The starting design is a 65-residue minibinder that lays its second helix along a helical face of tubulin-specific chaperone A from Anaeramoeba flamelloides. The target sequence may represent a single domain of that protein.

Target: MSNSVKQIRIKTGACKRLYKEKKYYEMEATKQENKIKELRNKNTDQYTINKQEEILQETRSMIPDCVNRLENYYEGLVELVENERENAEVNQTTQYKDALEIIEEVKQLFD

Starting binder: GLSKKQQEAIRKYIAVQEKLQGQLVSVLSEAATNPNIDRSEVAYQLDKIDMAPKRAALTLRRALF

Predicted complex (target, then binder):
């Protein structure tokens, strides 16, 4: 496997993982928001609510962290793909095609 | 006392930490002994390991509080 194909594979995997992690934390934040709403409806004590709010804020903070890491891998992947655009030894590989798919899937986050 | 569910959450957290320690040692041992190691692969593995403890800690806190 050429070094370019290897680097494309690595950055593609990183993008896919970070995008999945972002969606996971978004889902967890929503679940935590709903838990807090239920606790408030039950007139739960403020100390308990405050602990849940802390967990929510930490969960939410993971989202920008995922996006920042994803942006770095995304920019590197776009550069790699553009550098190899006319190289048939690379542009016909499954790794290159997979990279194009993840680039298209996540690019709206970085317009 | 902690409930059975809380005890299970602690046990899972401990298992995650033990696994992450093993993974970290493995990545660093390979880097220290392999003169041809690909720095990008090492950086990628370390980035993965960096995020997993944060997720495990949040999971534990949600189970305890």
């Amino acid at each position: 496997m050429s070094n370019s194909v290897k680097q494309i594979r690595i950055k593609t995997g990183a993008c896919k993982r970070l995008y999945k992690e972002k969606k996971y934390y978004e889902m967890e934040a929503t679940k935590q928001e709903n838990k807090i709403k239920e606790l408030r409806n039950k007139n739960t004590d403020q100390y308990t609510i405050n602990k849940q709010e802390e967990i929510l804020q930490e969960t939410r903070s993971m989202i920008p962290d995922c996006v920042n890491r994803l942006e770095n891998y995304y920019e590197g992947l776009v550069e790699l793909v553009e550098n190899e655009r006319e190289n048939a030894e690379v542009n016909q590989t499954t790794q290159y095609k997979d990279a194009l798919e993840i680039i298209e899937e996540v690019k709206q986050l970085f317009d | 006392g902690l409930s059975k569910k809380q005890q299970e959450a602690i046990r899972k957290y401990i298992a995650v930490q033990e696994k992450l320690q093993g993974q970290l040692v493995s990545v660093l041992s390979e880097a220290a002994t392999n003169p041809n190691i690909d720095r990008s692969e090492v950086a990628y593995q370390l980035d993965k390991i960096d995020m997993a403890p944060k997720r495990a800690a949040l999971t534990l806190r949600r189970a305890l509080f």

One end of the binder helix meets the target's Q7, R9 and I10. The middle crosses a patch where the target's R17 and R69 flank A14 and L18, and the far end brings arginines up to the target's E21, E28 and E58. All structures and changes in binding described here are computed, not measured. Each variant makes one replacement in the parent, meaning the best binder so far.

F65Y adds a hydroxyl to the binder's C-terminal residue, whose backbone hydrogen-bonds to the target's Q52. This variant is predicted to bind less tightly than the parent. Y65 keeps the backbone bond and also rests against the target's K51, so the contacts do not account for the decline.

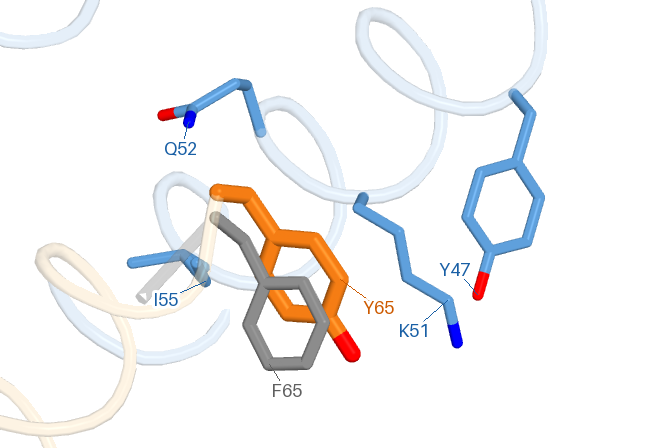
F65Y near the target's Y47, K51, Q52 and I55, with the old side chain in gray, the new one in orange and target residues in blue. The close-ups each come from a single predicted structure, whose polar contacts are dashed; a bond that most other predictions lack is treated as absent in the text.

R55I replaces a binder arginine that forms a salt bridge with the target's E21 and packs against Y24. Predicted binding strength is lower than for the parent. I55 touches the target's Y25 instead, and the binder's R62 loses its hydrogen bond to Y24. Binder L58 and R61 pick up contacts with the target's T59 and E54, but these apparently cannot make up for the missing charge pair.

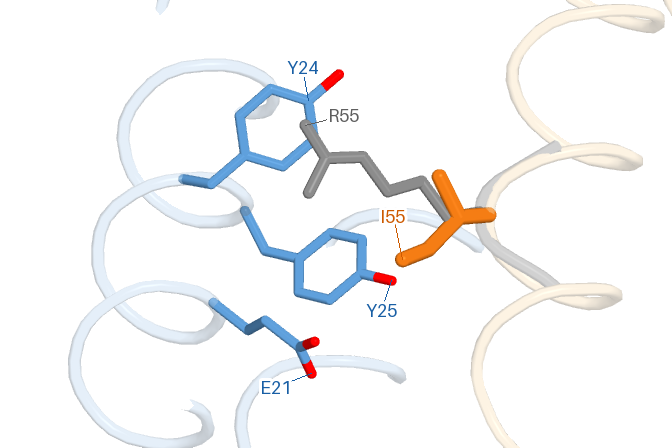
R55I beside the target's E21, Y24 and Y25.

R55Y puts an aromatic ring in place of the same arginine, the partner of the target's E21 and Y24. Under this replacement, modelled binding is far worse, and the binder has no reliable placement. Tyrosine cannot supply the salt bridge, and its rigid ring may fit poorly where a flexible chain lay.

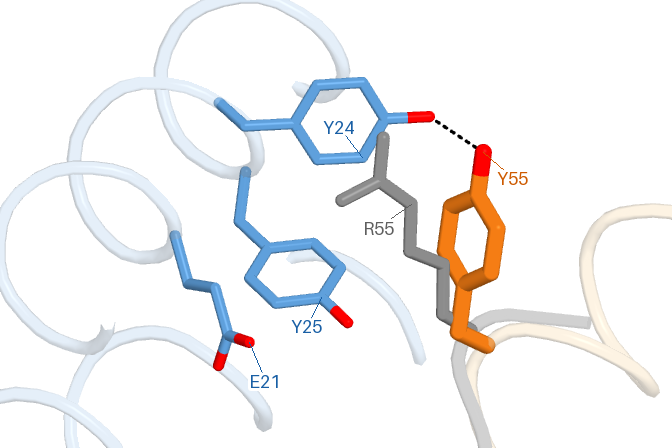
R55Y with the target's E21, Y24 and Y25.

M51F changes the methionine in the middle of the binder helix, which lies against the target's L18 and R69. With phenylalanine there, binding is expected to go down sharply. No convincing complex emerges. Both residues are hydrophobic, so shape is the likely problem: methionine can bend into a space that a flat ring cannot.

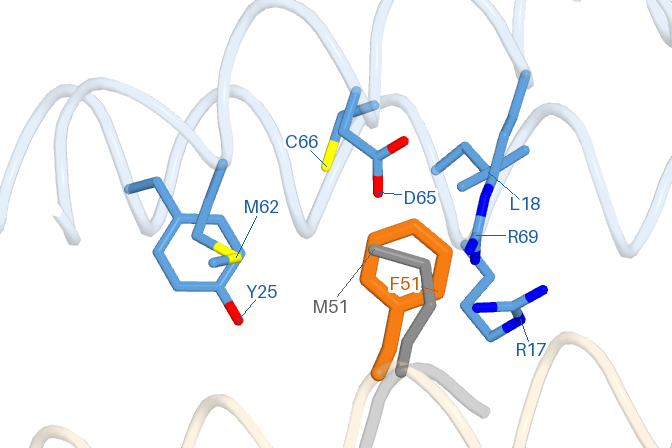
M51F among target residues including R17, L18, M62 and R69.

M51A cuts that methionine, with its contacts to the target's L18 and R69, down to a methyl group. The result is a predicted decline in binding. A51 only grazes the target's R17, E21, Y25 and R69, and the binder's R62 comes away from I55. The position seems to need enough length to reach L18, without the bulk of a ring.

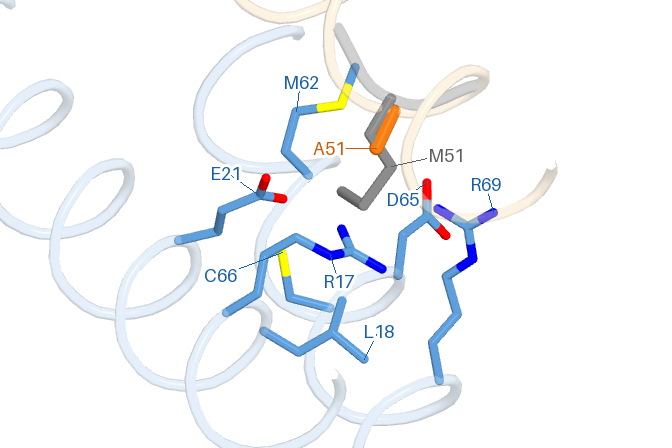
M51A facing target residues including R17, L18, E21 and R69.

Y44D swaps a binder tyrosine lying over the target's I10, G13 and A14 for a small acid. The variant is predicted to bind more tightly and becomes the parent. D44 forms a salt bridge with the target's R17, and the binder's D47 now pairs with R17 too. That arginine started out next to the binder's like-charged K48, so giving it acidic partners is plausibly worth more than the ring's packing.

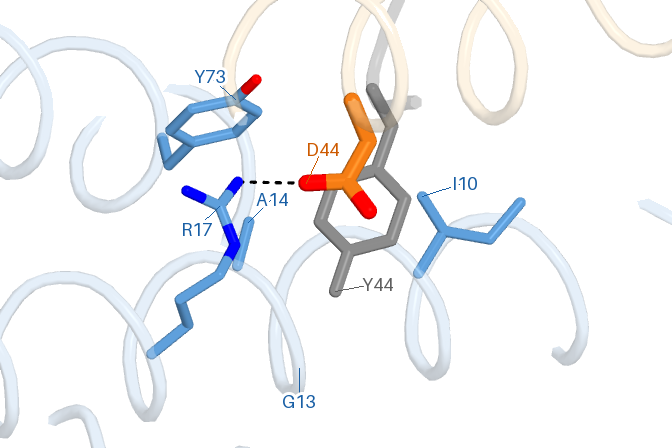
Y44D near the target's I10, G13, A14, R17 and Y73.

D47Y replaces the binder aspartate that now bridges the target's R17 and R69. Binding strength comes out far lower than the parent's in the prediction, and the binding mode is uncertain. The replacement gives up both salt bridges and probably puts too large a group between the arginines.

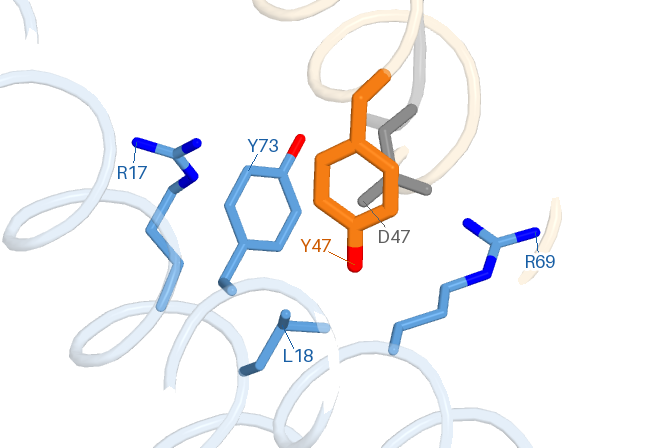
D47Y with the target's R17, L18, R69 and Y73.

F65N makes the binder's terminal residue small and polar, where phenylalanine bonds to the target's Q52 through its backbone. Under F65N, computed binding is worse. The backbone bond survives, so the contacts again offer no explanation, though phenylalanine is favored over both alternatives.

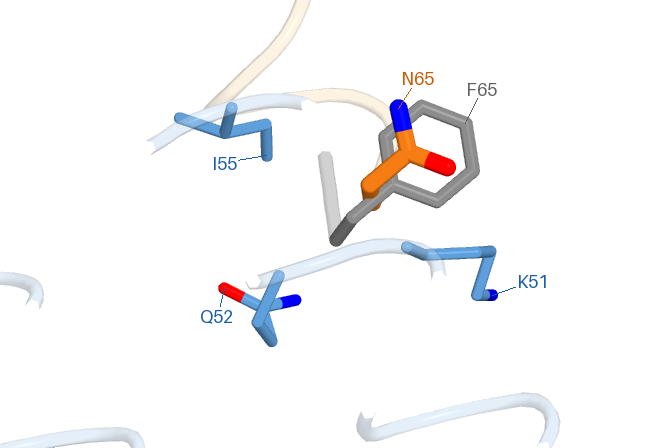
F65N beside the target's K51, Q52 and I55.

R55W puts tryptophan in place of the binder arginine that meets the target's E21 and Y24. If it is applied, binding is expected to fall steeply, and the binder finds no dependable position. All three uncharged replacements here lose ground, the two aromatics most, which suggests that both charge and a slender shape matter.

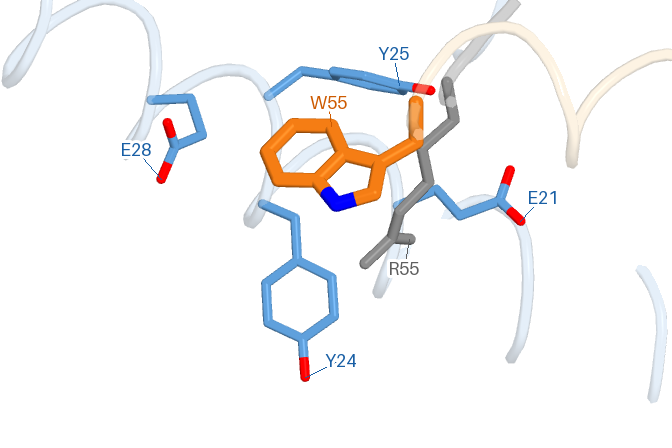
R55W near the target's E21, Y24, Y25 and E28.

D50N turns the binder aspartate paired with the target's R69 into its neutral amide. What follows is a large decline in predicted binding. N50 holds no lasting contact with the target. Since the two side chains are nearly the same size, the lost charge is the likely cause.

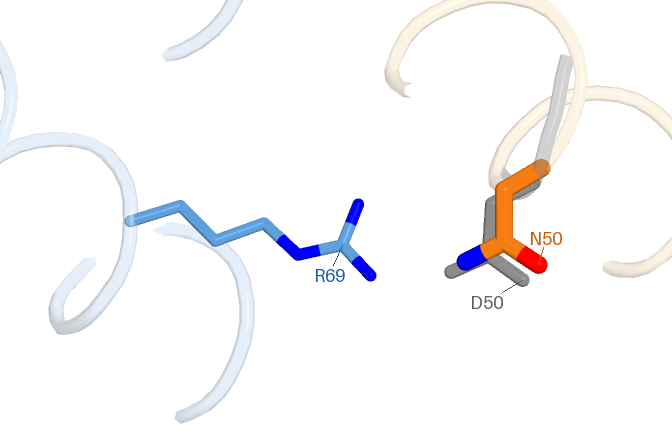
D50N opposite the target's R69.

D50E lengthens the same partner of the target's R69 by one carbon. This variant is predicted to bind less tightly than the parent. E50 keeps the salt bridge and packs against R69, while the binder's E41 gains contact with the target's I10. Keeping the charge seems to limit the damage, but the shorter aspartate may hold the pair in better geometry.

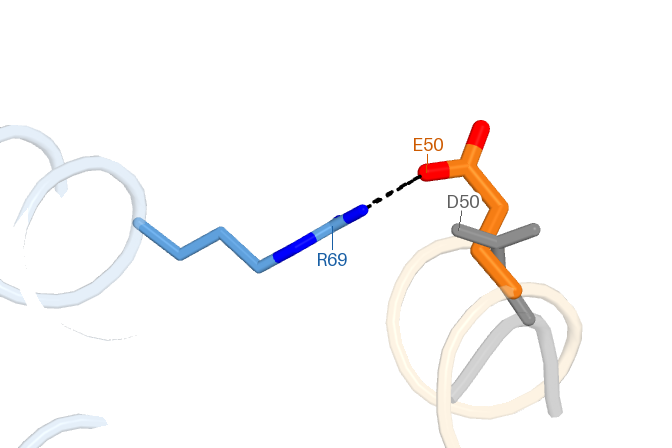
D50E and the target's R69.

A43K places a long, basic side chain where a binder alanine just brushes the target's Y73. Modelled binding strength is lower than for the parent. K43 does hydrogen-bond to Y73, but an exposed bond may be worth little, and extra positive charge may be unwelcome near this arginine-bearing patch.

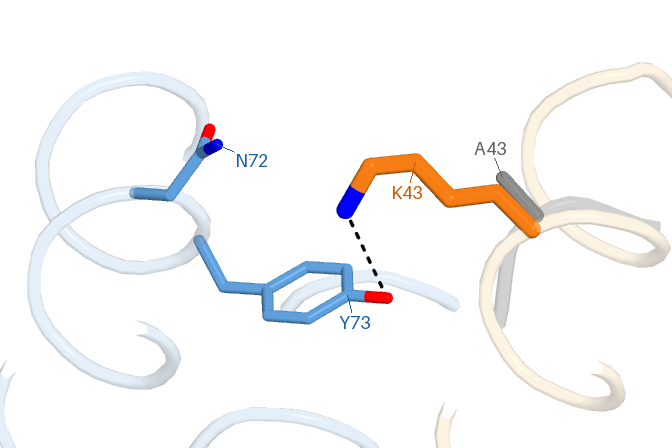
A43K next to the target's N72 and Y73.

P53M replaces a proline within the binder's second helix that has no persistent contact with the target. Under P53M, predicted binding is better, and the variant becomes the parent. M53 makes no persistent contact either, so the gain is presumably indirect. Proline lacks the backbone NH that a helix uses for hydrogen bonding, and removing it may steady the neighboring interface residues.

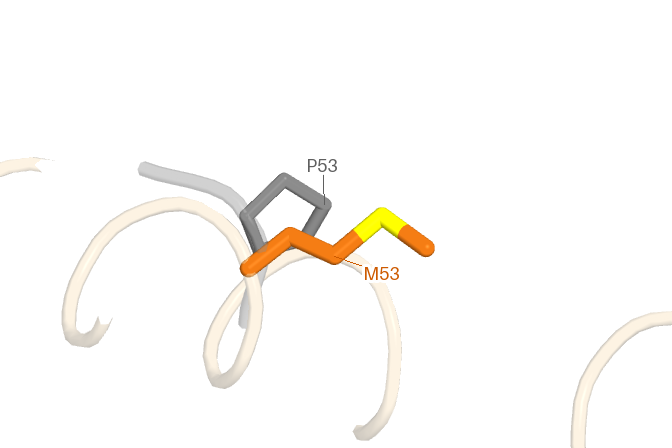
P53M, with no target residue close enough to draw.

D47L exchanges the binder aspartate between the target's R17 and R69 for a medium-sized hydrophobic residue. With this replacement, binding is expected to go up, and it is carried forward in the parent. L47 packs against the target's A14, L18 and Y73. The binder's M51 shifts from R69 toward R17 and E21, and its K48 again lies close to the like-charged R17. Covering the nonpolar surface between the arginines apparently outweighs the lost salt bridges, perhaps because binder D44 and D50 remain to pair with them. Leucine seems to fit where tyrosine is too large.

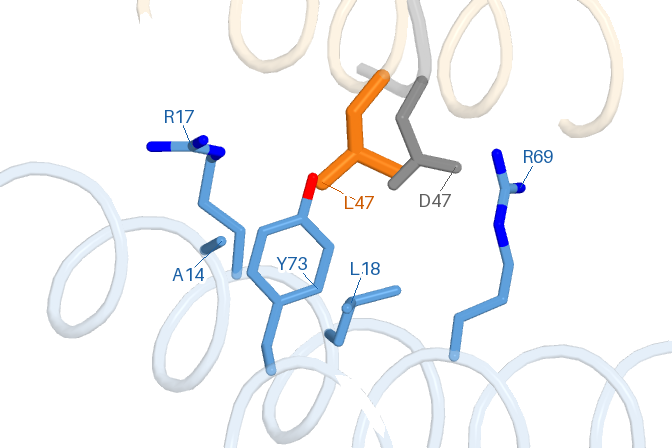
D47L among the target's A14, R17, L18, R69 and Y73.

L58P changes a binder leucine that rests on the target's Y25, E58 and T59. Introducing it brings a decline in computed binding. Of those partners, P58 keeps only E58, although the binder's R62 gains a hydrogen bond to the target's Y24. Reduced packing and a proline's strain on the helix probably both contribute.

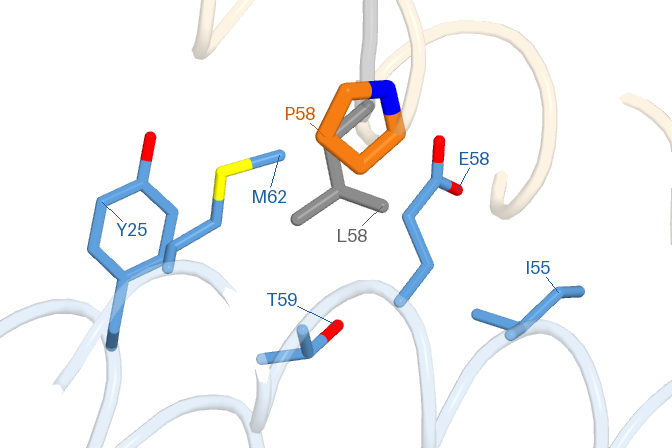
L58P with the target's Y25, I55, E58, T59 and M62.

V25A shortens a valine in the binder's first helix that makes no sustained contact with the target. The variant is predicted to bind about as tightly as the parent, which is retained. A25 also stays clear of the target, consistent with a position that has little part in binding.

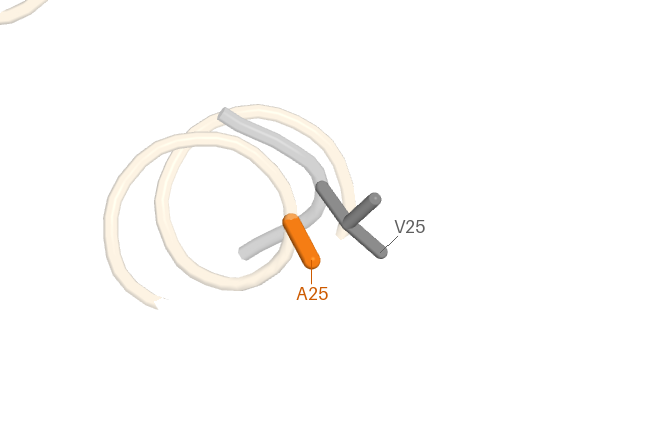
V25A, with no target residue near enough to show.

R62K replaces a binder arginine that pairs with the target's E28, hydrogen-bonds to Q32 and packs against I55. Predicted binding strength is roughly level with the parent's, and arginine stays. K62 keeps the E28 and I55 contacts but not the bond to Q32, while the binder's R55 packs more closely on the target's E21. A long, positive side chain appears to be enough here.

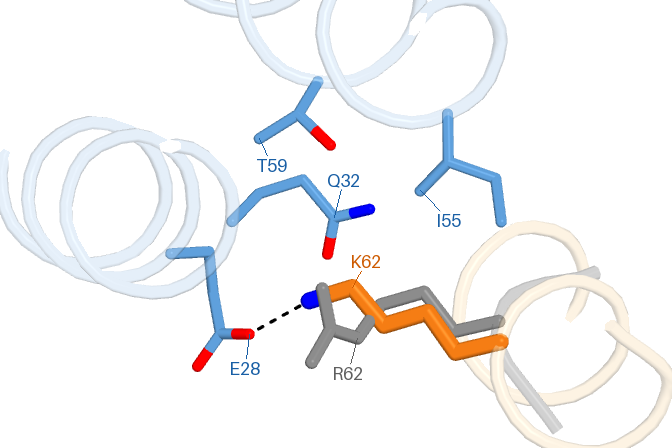
R62K near the target's E28, Q32, I55 and T59.

V42A trims a valine in the binder's second helix that has no regular partner on the target. Under V42A, modelled binding is essentially unaffected, so the parent stands. A42 finds no partner either, and the interface seems not to depend on the extra bulk.

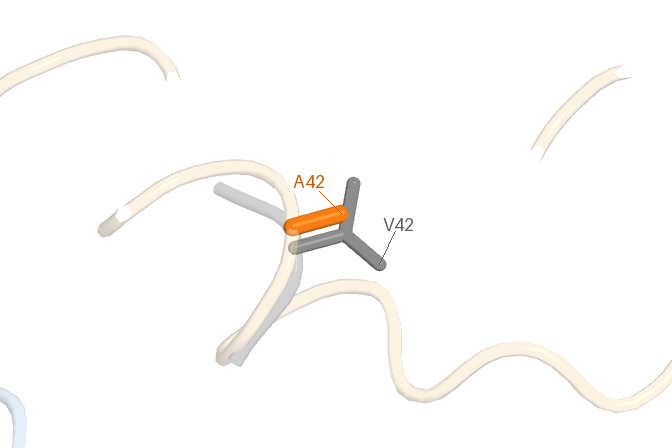
V42A, with no target residue within drawing range.

L47E puts an acid in place of the binder leucine that covers the target's A14, L18 and Y73. With it, binding is expected to go down, and leucine is kept. E47 forms salt bridges with the target's R17 and R69, and both packs on and hydrogen-bonds to Y73. However, the A14 and L18 contacts disappear, the binder's D50 loses R69, and its K54 moves from the target's D65 to E58. The new acid seems to compete with D50 while leaving the nonpolar surface uncovered.

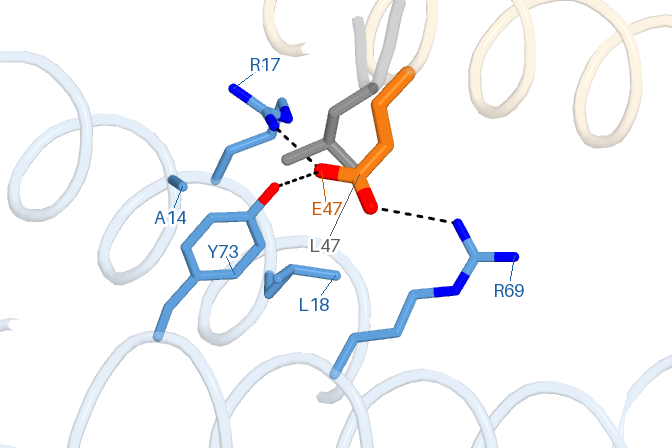
L47E among the target's A14, R17, L18, R69 and Y73.

The best design overall carries Y44D, P53M and D47L. It is predicted to bind far better than the starting design, and its interface is modelled with confidence.

Final binder: GLSKKQQEAIRKYIAVQEKLQGQLVSVLSEAATNPNIDRSEVADQLLKIDMAMKRAALTLRRALF

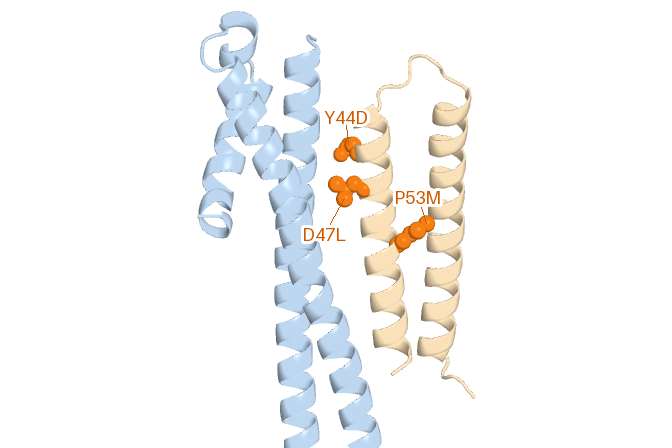
The final complex, with the target in pale blue, the binder in pale orange and the side chains that differ from the start as orange spheres.

Against this target, the predictions favor a helix with a hydrophobic center and well-matched charges around it. The center is leucine at binder position 47, over the target's A14, L18 and Y73, together with flexible methionine at 51. Aspartates at binder 44 and 50 answer the target's R17 and R69, and 50 needs both the charge and the short side chain.

Farther along, the target turns acidic, and the predictions favor binder arginine at 55 for E21 and arginine or lysine at 62 for E28. Between them, binder leucine 58 supplies packing, and phenylalanine is the preferred residue of those tried at 65. The binder's D38, S40, K54 and R61 add polar contacts with the target's K6, Q7, D65 and E54/E58 respectively, though their worth is untested. Binder positions 25 and 42 tolerate alanine.

The predictions argue most strongly against aromatic rings at binder 47, 51 and 55 and against neutralizing 50. They also disfavor proline in the binding helix, alanine at 51, lysine at 43, and an acid at 47, where nonpolar packing appears to be worth more than extra salt bridges.